Mutations in a minibinder against an N-acetyltransferase domain-containing protein

The target is an N-acetyltransferase domain-containing protein from Alphaproteobacteria.

Target sequence: MIPGVTVRDMTAADLDAARGLIDQLGYDIPADEMERRFRAVTEADGHHALMVAELDGGIVGLLHIFARPALEKPVEALVQSLVVDQTLRGSGIGRALMDRAEGWARGRGLESVTLHTRATRAEARAFYRALGYDEVAEAMLMRKTLHPE

Starting binder: GKEKEEKLIVLHNKDNDTWRLVLRPKKGGLYPYPIERITKEEAEKLLKEDPEIKFVEATNIYQ

Folding the sequences together gives this model.
Amino acid sequence: MIPGVTVRDMTAADLDAARGLIDQLGYDIPADEMERRFRAVTEADGHHALMVAELDGGIVGLLHIFARPALEKPVEALVQSLVVDQTLRGSGIGRALMDRAEGWARGRGLESVTLHTRATRAEARAFYRALGYDEVAEAMLMRKTLHPE
Amino acid sequence: GKEKEEKLIVLHNKDNDTWRLVLRPKKGGLYPYPIERITKEEAEKLLKEDPEIKFVEATNIYQ
Repeated sequence: MIPGVTVRDMTAADLDAARGLIDQLGYDIPADEMERRFRAVTEADGHHALMVAELDGGIVGLLHIFARPALEKPVEALVQSLVVDQTLRGSGIGRALMDRAEGWARGRGLESVTLHTRATRAEARAFYRALGYDEVAEAMLMRKTLHPE
Repeated sequence: GKEKEEKLIVLHNKDNDTWRLVLRPKKGGLYPYPIERITKEEAEKLLKEDPEIKFVEATNIYQ
């Protein structure tokens, strides 16, 4: 891992940098929409955690994890997103973010951390396997757009 | 002058077919470095004309 990387909770001051990381992936989020989304996540009363990786005063990664209750299975932690600065991939930043996220899940008494990644993303799959994740299922993402009546 | 923003990386995300150019910020810049939105044609020209510019397939190691 690159020396000097620290992981901490995300604050509102990090939102412009987070937008920059996401823009590297081609997703352009307006600043006011990003603020609304951040508030919605942070106001979910302890069910969600947002964290950033910091290097030299800049933000080089972000992670979103949440606890997902269910009727038919135990509550588990799900990683909603993990984004690392594309110029710094392979530098251990993703591992550092995942380590803190797993600590969050353990601190809540959760016995597993689950995530989805696309079957075609060989690098991501290798990354998670190296962290001890097992590939336990394949699933189709099904979506229906709902229009106002 | 000769002082120009250094062009570092052409990023392509195949999931949404977007192209970005990562620039080194002047003087003490912080991550994430600034980016420009570019077309595929502009990206191909940059990569052809400047061997110092790297091509990176952008990926999110999530979802």

All structures and binding effects here are inferred by computation, not observed.

1. As I read the prediction, mutating the binder with R20→M and T59→V is a loss for binding. On strand 2, R20 forms a salt bridge and hydrogen bond with target D23; methionine offers only packing against target Q24, L25 and G26. In the C-terminal loop, valine loses threonine's contact with target R89. Binder R37 also releases target D28, so weakened charge pairing may contribute. The starting design remains the incumbent.

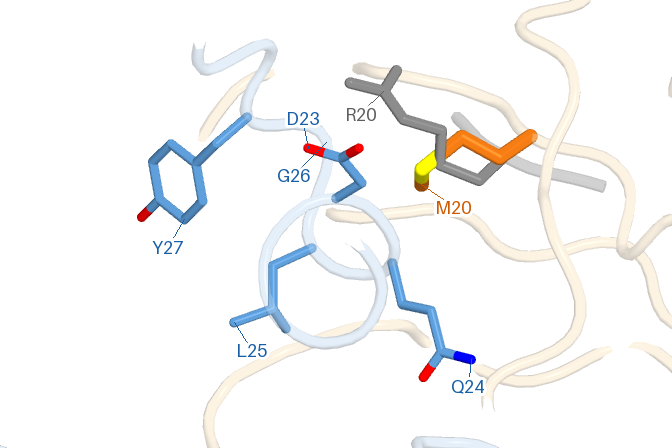
R20→M near target D23 to Y27, with the old side chain gray, the new one orange and target residues blue. Each close-up shows one of several predicted models, with close polar atoms joined by dashes; the description keeps to bonds found in a majority of the models.

2. After P32→K and T59→S, the modelled interface is less stable. The loop proline rests against target helix residues A17, G20 and L21, whereas lysine finds no lasting partner. Serine gives up target R89, and binder Y31 loses its backbone pairing with target I59. Proline's rigidity may help position this loop.

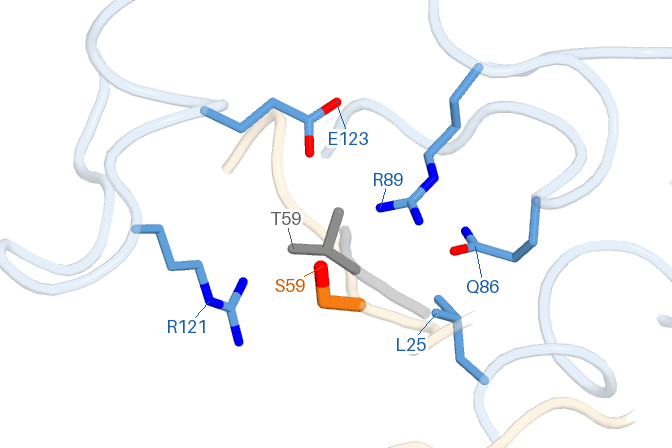
T59→S with target Q86, R89 and E123.

3. Introducing R20→H is predicted to lower binding sharply. The mutant cannot be placed reliably on the target. Histidine is shorter than arginine and mostly uncharged, so it probably cannot maintain the salt bridge to target D23.

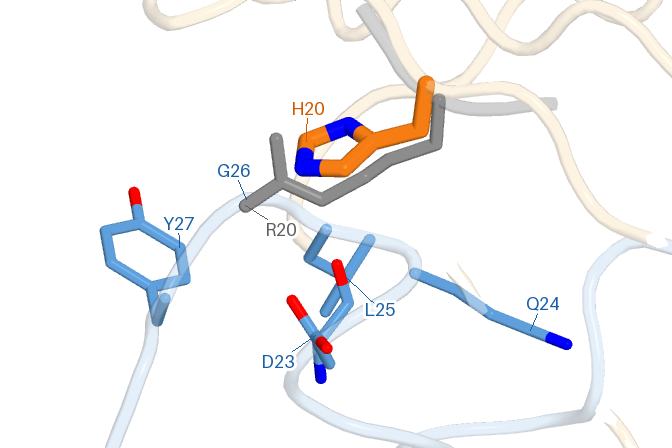
R20→H, superposed on the incumbent's pose, near target D23 to Y27.

4. The L11→A, I61→V mutant is predicted to be a severely impaired binder. L11, on strand 1, lies against target Q24 and Q86, while I61, in the C-terminal loop, meets target L82 and A124. Both mutations remove hydrophobic bulk, and no dependable binding mode remains, though their shares cannot be separated.

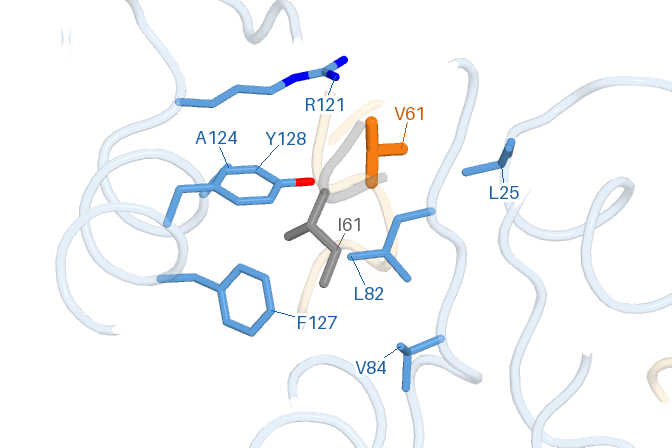
I61→V with target L82, A124, F127 and Y128.

5. I read R20→E with N60→R as a large predicted loss for binding. Glutamate puts a negative charge near target D23. N60 touches target L25 and bonds through its backbone to target R121, so arginine brings like charges together there too. Either repulsion could explain why the mutant's placement is uncertain.

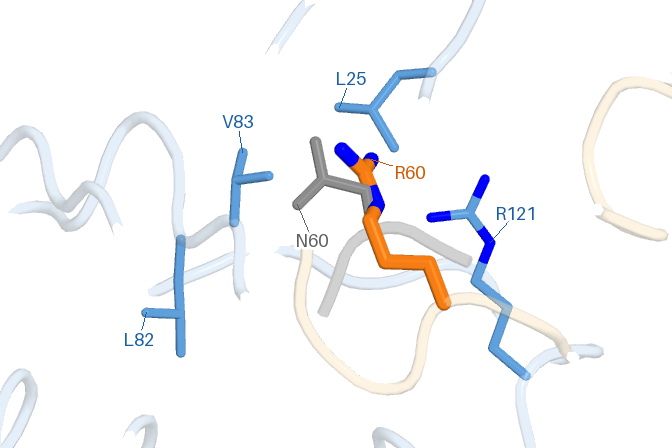
N60→R with target L25, L82 and R121.

6. With I35→V and R37→S, the computed interface is far less stable. On strand 3, I35 covers target D23 and Q24, and R37 pairs with target D28. Shortening both side chains and removing the charge plausibly loosens this edge, and no convincing complex emerges.

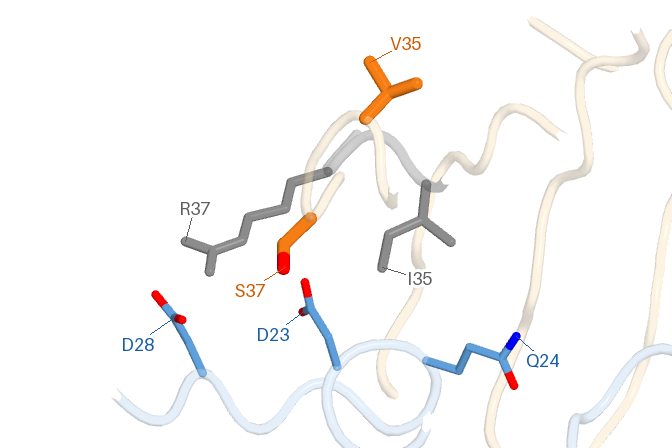
I35→V and R37→S, superposed on the incumbent's pose, near target D23, Q24 and D28.

7. Introducing I61→L is expected to raise binding. Leucine keeps target L82 and A124 and reaches target F127, although the backbone hydrogen bond to target Y128 drops out. Nearby, binder T59 gains a hydrogen bond to target E123. Branching farther from the backbone seems to suit this hydrophobic pocket. The mutant becomes the incumbent.

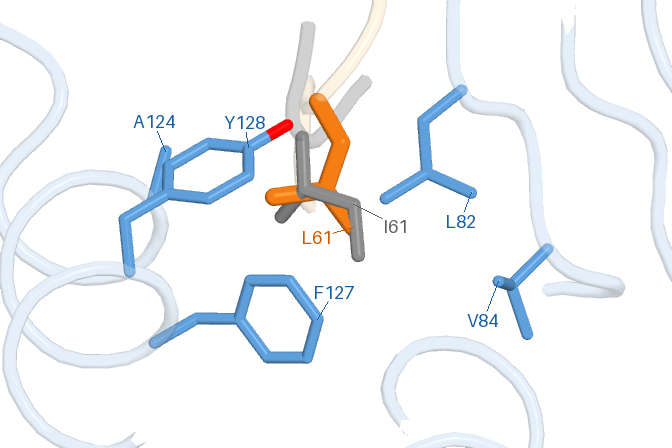
I61→L with target L82, A124, F127 and Y128.

8. For D15→Q with Q63→M, the predicted verdict is a greatly impaired binder. The loop residue D15 forms salt bridges with target R118 and R121, and the terminal Q63 hydrogen-bonds to target H116. Removing both the charge and the terminal amide leaves no well-defined complex; either loss may be responsible.

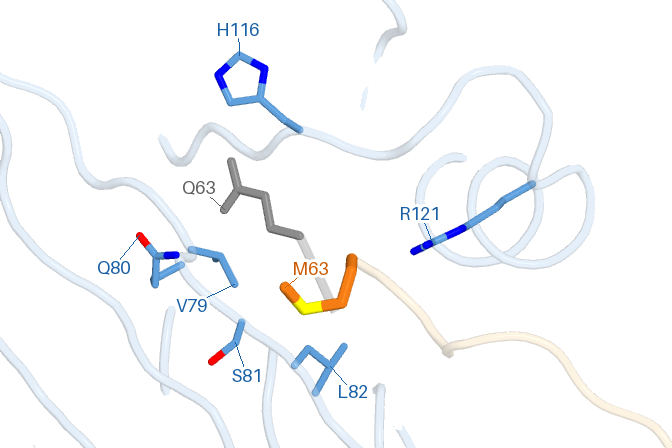
Q63→M with target Q80, H116 and R121.

9. By my reading, Y31→R is a large loss for predicted binding. Arginine preserves this loop's backbone pairing with target I59 and its contacts with target V60 and L88, but loses target L55. Here the new charge finds no partner to compensate for the missing aromatic packing, which may explain the cost.

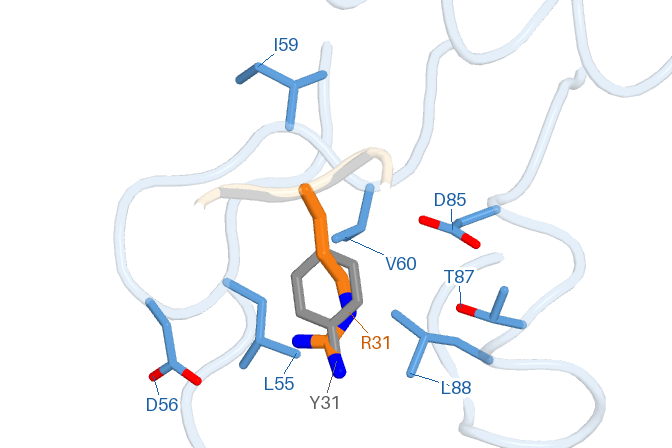
Y31→R with target L55, I59, V60, D85 and L88.

10. The modelled interface after L30→I and Y31→H is much less stable. L30 lies over target G57 and G58, whereas isoleucine only grazes target D56 and G58. Histidine retains none of tyrosine's steady contacts, even the backbone pairing, suggesting that the loop has lost its seat.

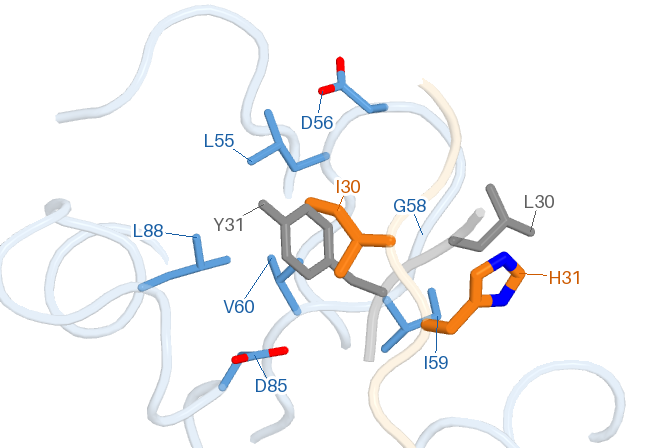
Y31→H and L30→I with target G58, I59, V60 and L88.

11. Introducing R20→F and V56→A is predicted to lower binding greatly, with no reliable placement. V56, on strand 4, only brushes target R89. Phenylalanine cannot reproduce arginine's polar bonds to target D23, making it the likelier cause, given the other replacements at position 20.

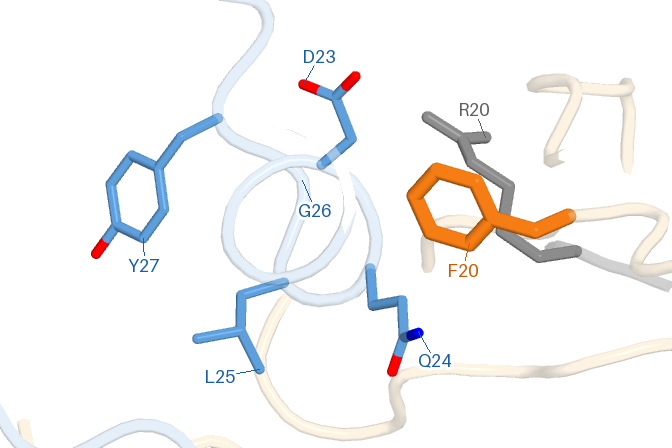
R20→F near target D23 to Y27.

12. The Y31→R, Y62→S mutant is predicted to be an improved binder. R31 again holds target I59, V60 and L88, but now adds a salt bridge to target D85 and a hydrogen bond to target T87. In the C-terminal loop, serine trades tyrosine's packing on target S81 and V83 for a hydrogen bond to the backbone of target L82. Since Y31→R alone fares badly, S62 appears to change its effect, though the contacts do not show how. Both mutations enter the incumbent.

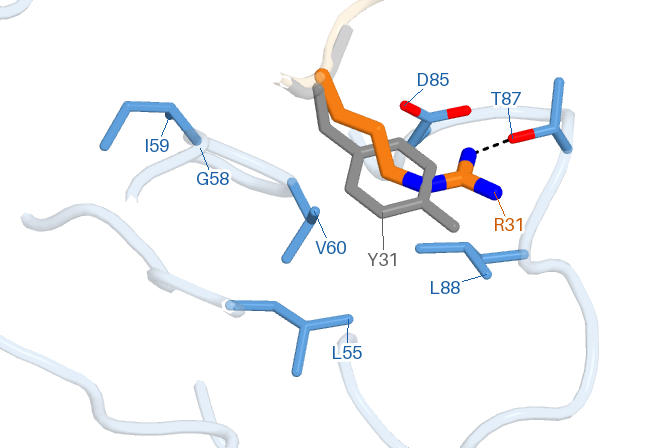
Y31→R with target I59, V60, D85, T87 and L88.

13. To my eye, T18→S is a non-event for predicted binding. This strand 2 residue exchanges packing on target G26 for a hydrogen bond to the backbone of target L25, while binder T59 switches polar partners. These trades apparently cancel, and T18 stays.

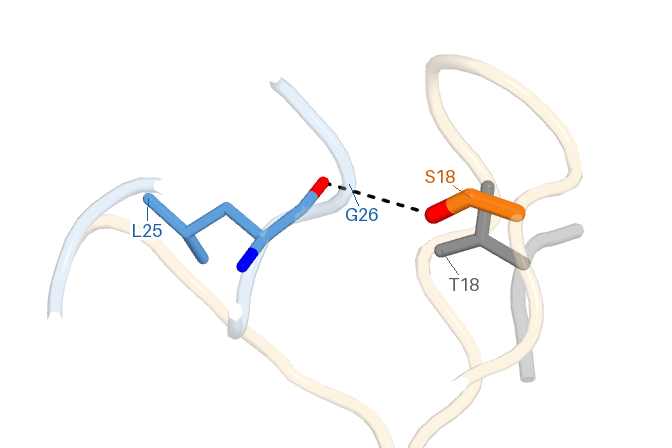
T18→S with target L25 and G26.

14. After P32→L and A58→E, the computed interface is far less stable, with no settled binding mode. Leucine removes the rigid ring that fits against target A17, G20 and L21. Glutamate adds bulk and charge where the loop alanine only skims target L25, Q86 and R89. Both mutants lacking P32 lose ground, but neither isolates its role.

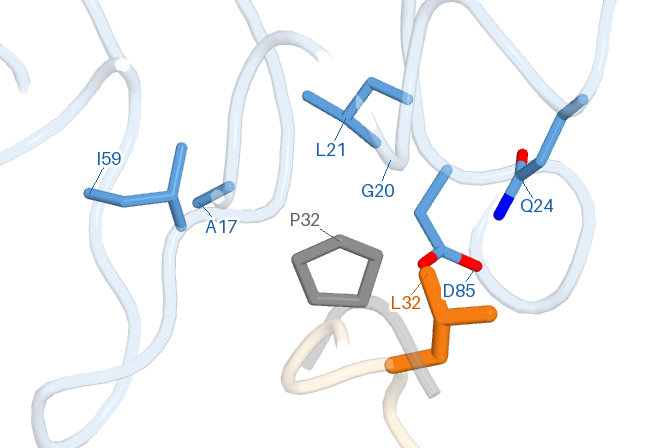
P32→L with target A17, G20 and L21.

15. Introducing L30→K and V56→I is expected to leave binding essentially intact. Lysine lies across target G57 and G58 as leucine does, presumably using its aliphatic stem, and isoleucine makes only glancing contact with target Q86 and R89. Neither mutation is carried forward.

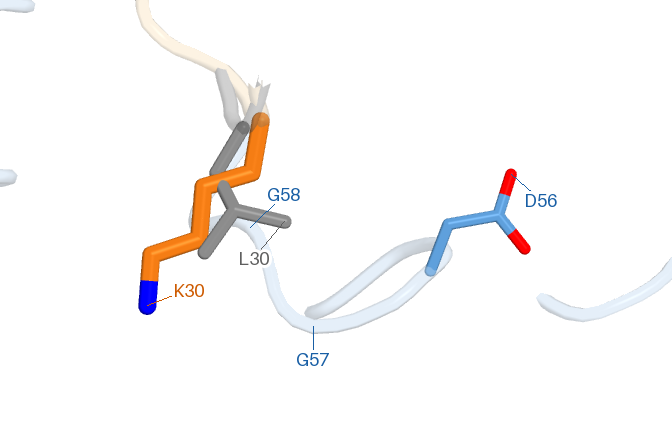
L30→K with target D56, G57 and G58.

16. For L30→K alone, the predicted verdict is a severely impaired binder. Without I56, the mutant has no trustworthy placement. The slight contacts of I56 do not explain this difference, so lysine cannot be assumed to replace leucine over the target's glycines.

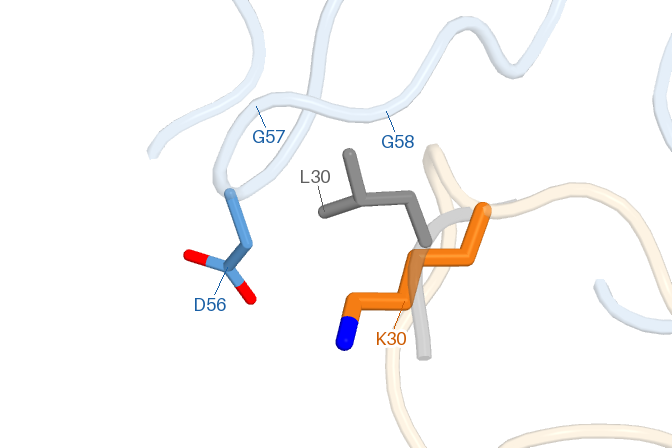
L30→K, superposed on the incumbent's pose, near target D56, G57 and G58.

17. I take I9→T with R24→Q to be a predicted gain for binding. On strand 1, threonine settles against target T87, which isoleucine only grazes. Binder position 24, on strand 2, has no persistent target contact before or after. Binder V22, I35 and A58 gain packing on target T87, Q24 and Q86, respectively, suggesting a closer overall fit that neither mutation can claim alone. Both join the incumbent.

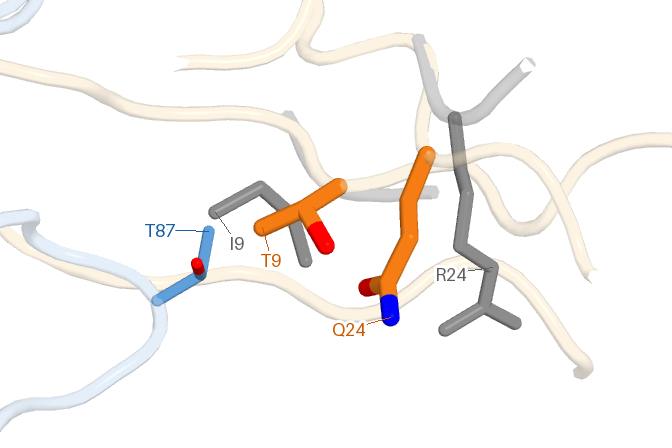
I9→T and R24→Q with target T87.

18. With L61→I and S62→Y, the modelled interface is far less stable and the binder's position uncertain. In the incumbent, L61 contacts target L82, A124, F127 and Y128, while S62 bonds to the backbone of target L82. Restoring the starting residues probably disturbs this fit, consistent with R31 faring badly alongside Y62 earlier.

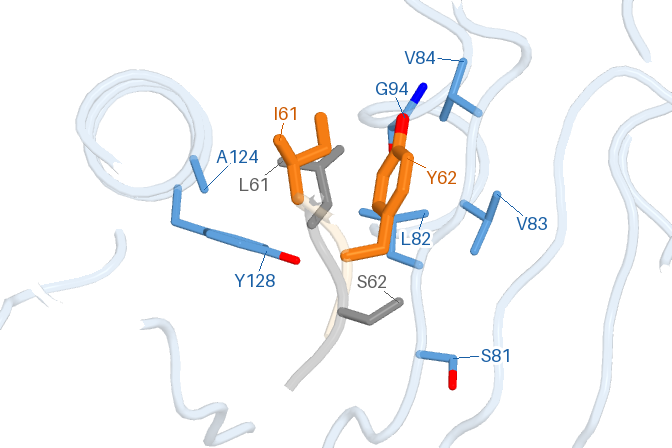
S62→Y and L61→I, superposed on the incumbent's pose, near target S81, L82, A124 and Y128.

The best design is mutant 17, which carries I9→T, R24→Q, Y31→R, I61→L and Y62→S and is predicted to bind far better than the starting design.

Final binder: GKEKEEKLTVLHNKDNDTWRLVLQPKKGGLRPYPIERITKEEAEKLLKEDPEIKFVEATNLSQ

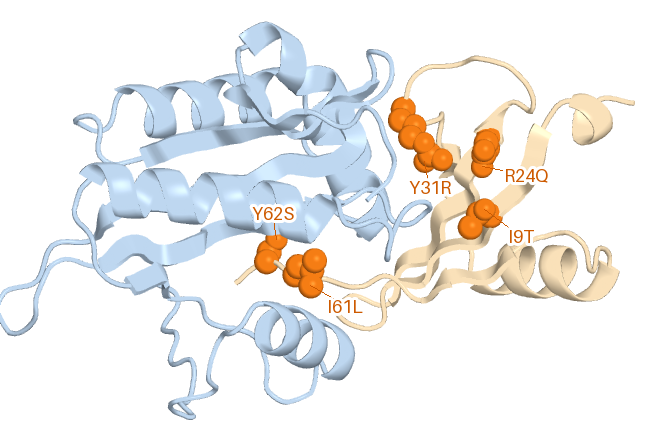
The final complex, with the target pale blue, the binder pale orange and side chains that differ from the start as orange spheres.

The predictions favor a binder that complements the target's charges: arginine at 20 for target D23 and, on less direct evidence, arginine at 37 for target D28 and aspartate at 15 for target R121. At the C-terminus, they favor leucine at 61 in the pocket of target L82, A124, F127 and Y128, followed by a small hydroxyl side chain at 62. Arginine at 31 can engage target D85 and T87, but is favored only together with S62. Leucine at 30 and proline at 32 suit the target's glycine-containing surfaces, and threonine at 9 with glutamine at 24 is favored as a pair. Position 18 accepts threonine or serine.

The predictions argue against replacing R20, or introducing R31 or K30 alone. Paired mutants also caution against shrinking L11, I35 or residue 61, putting arginine at 60, and removing P32 or Q63.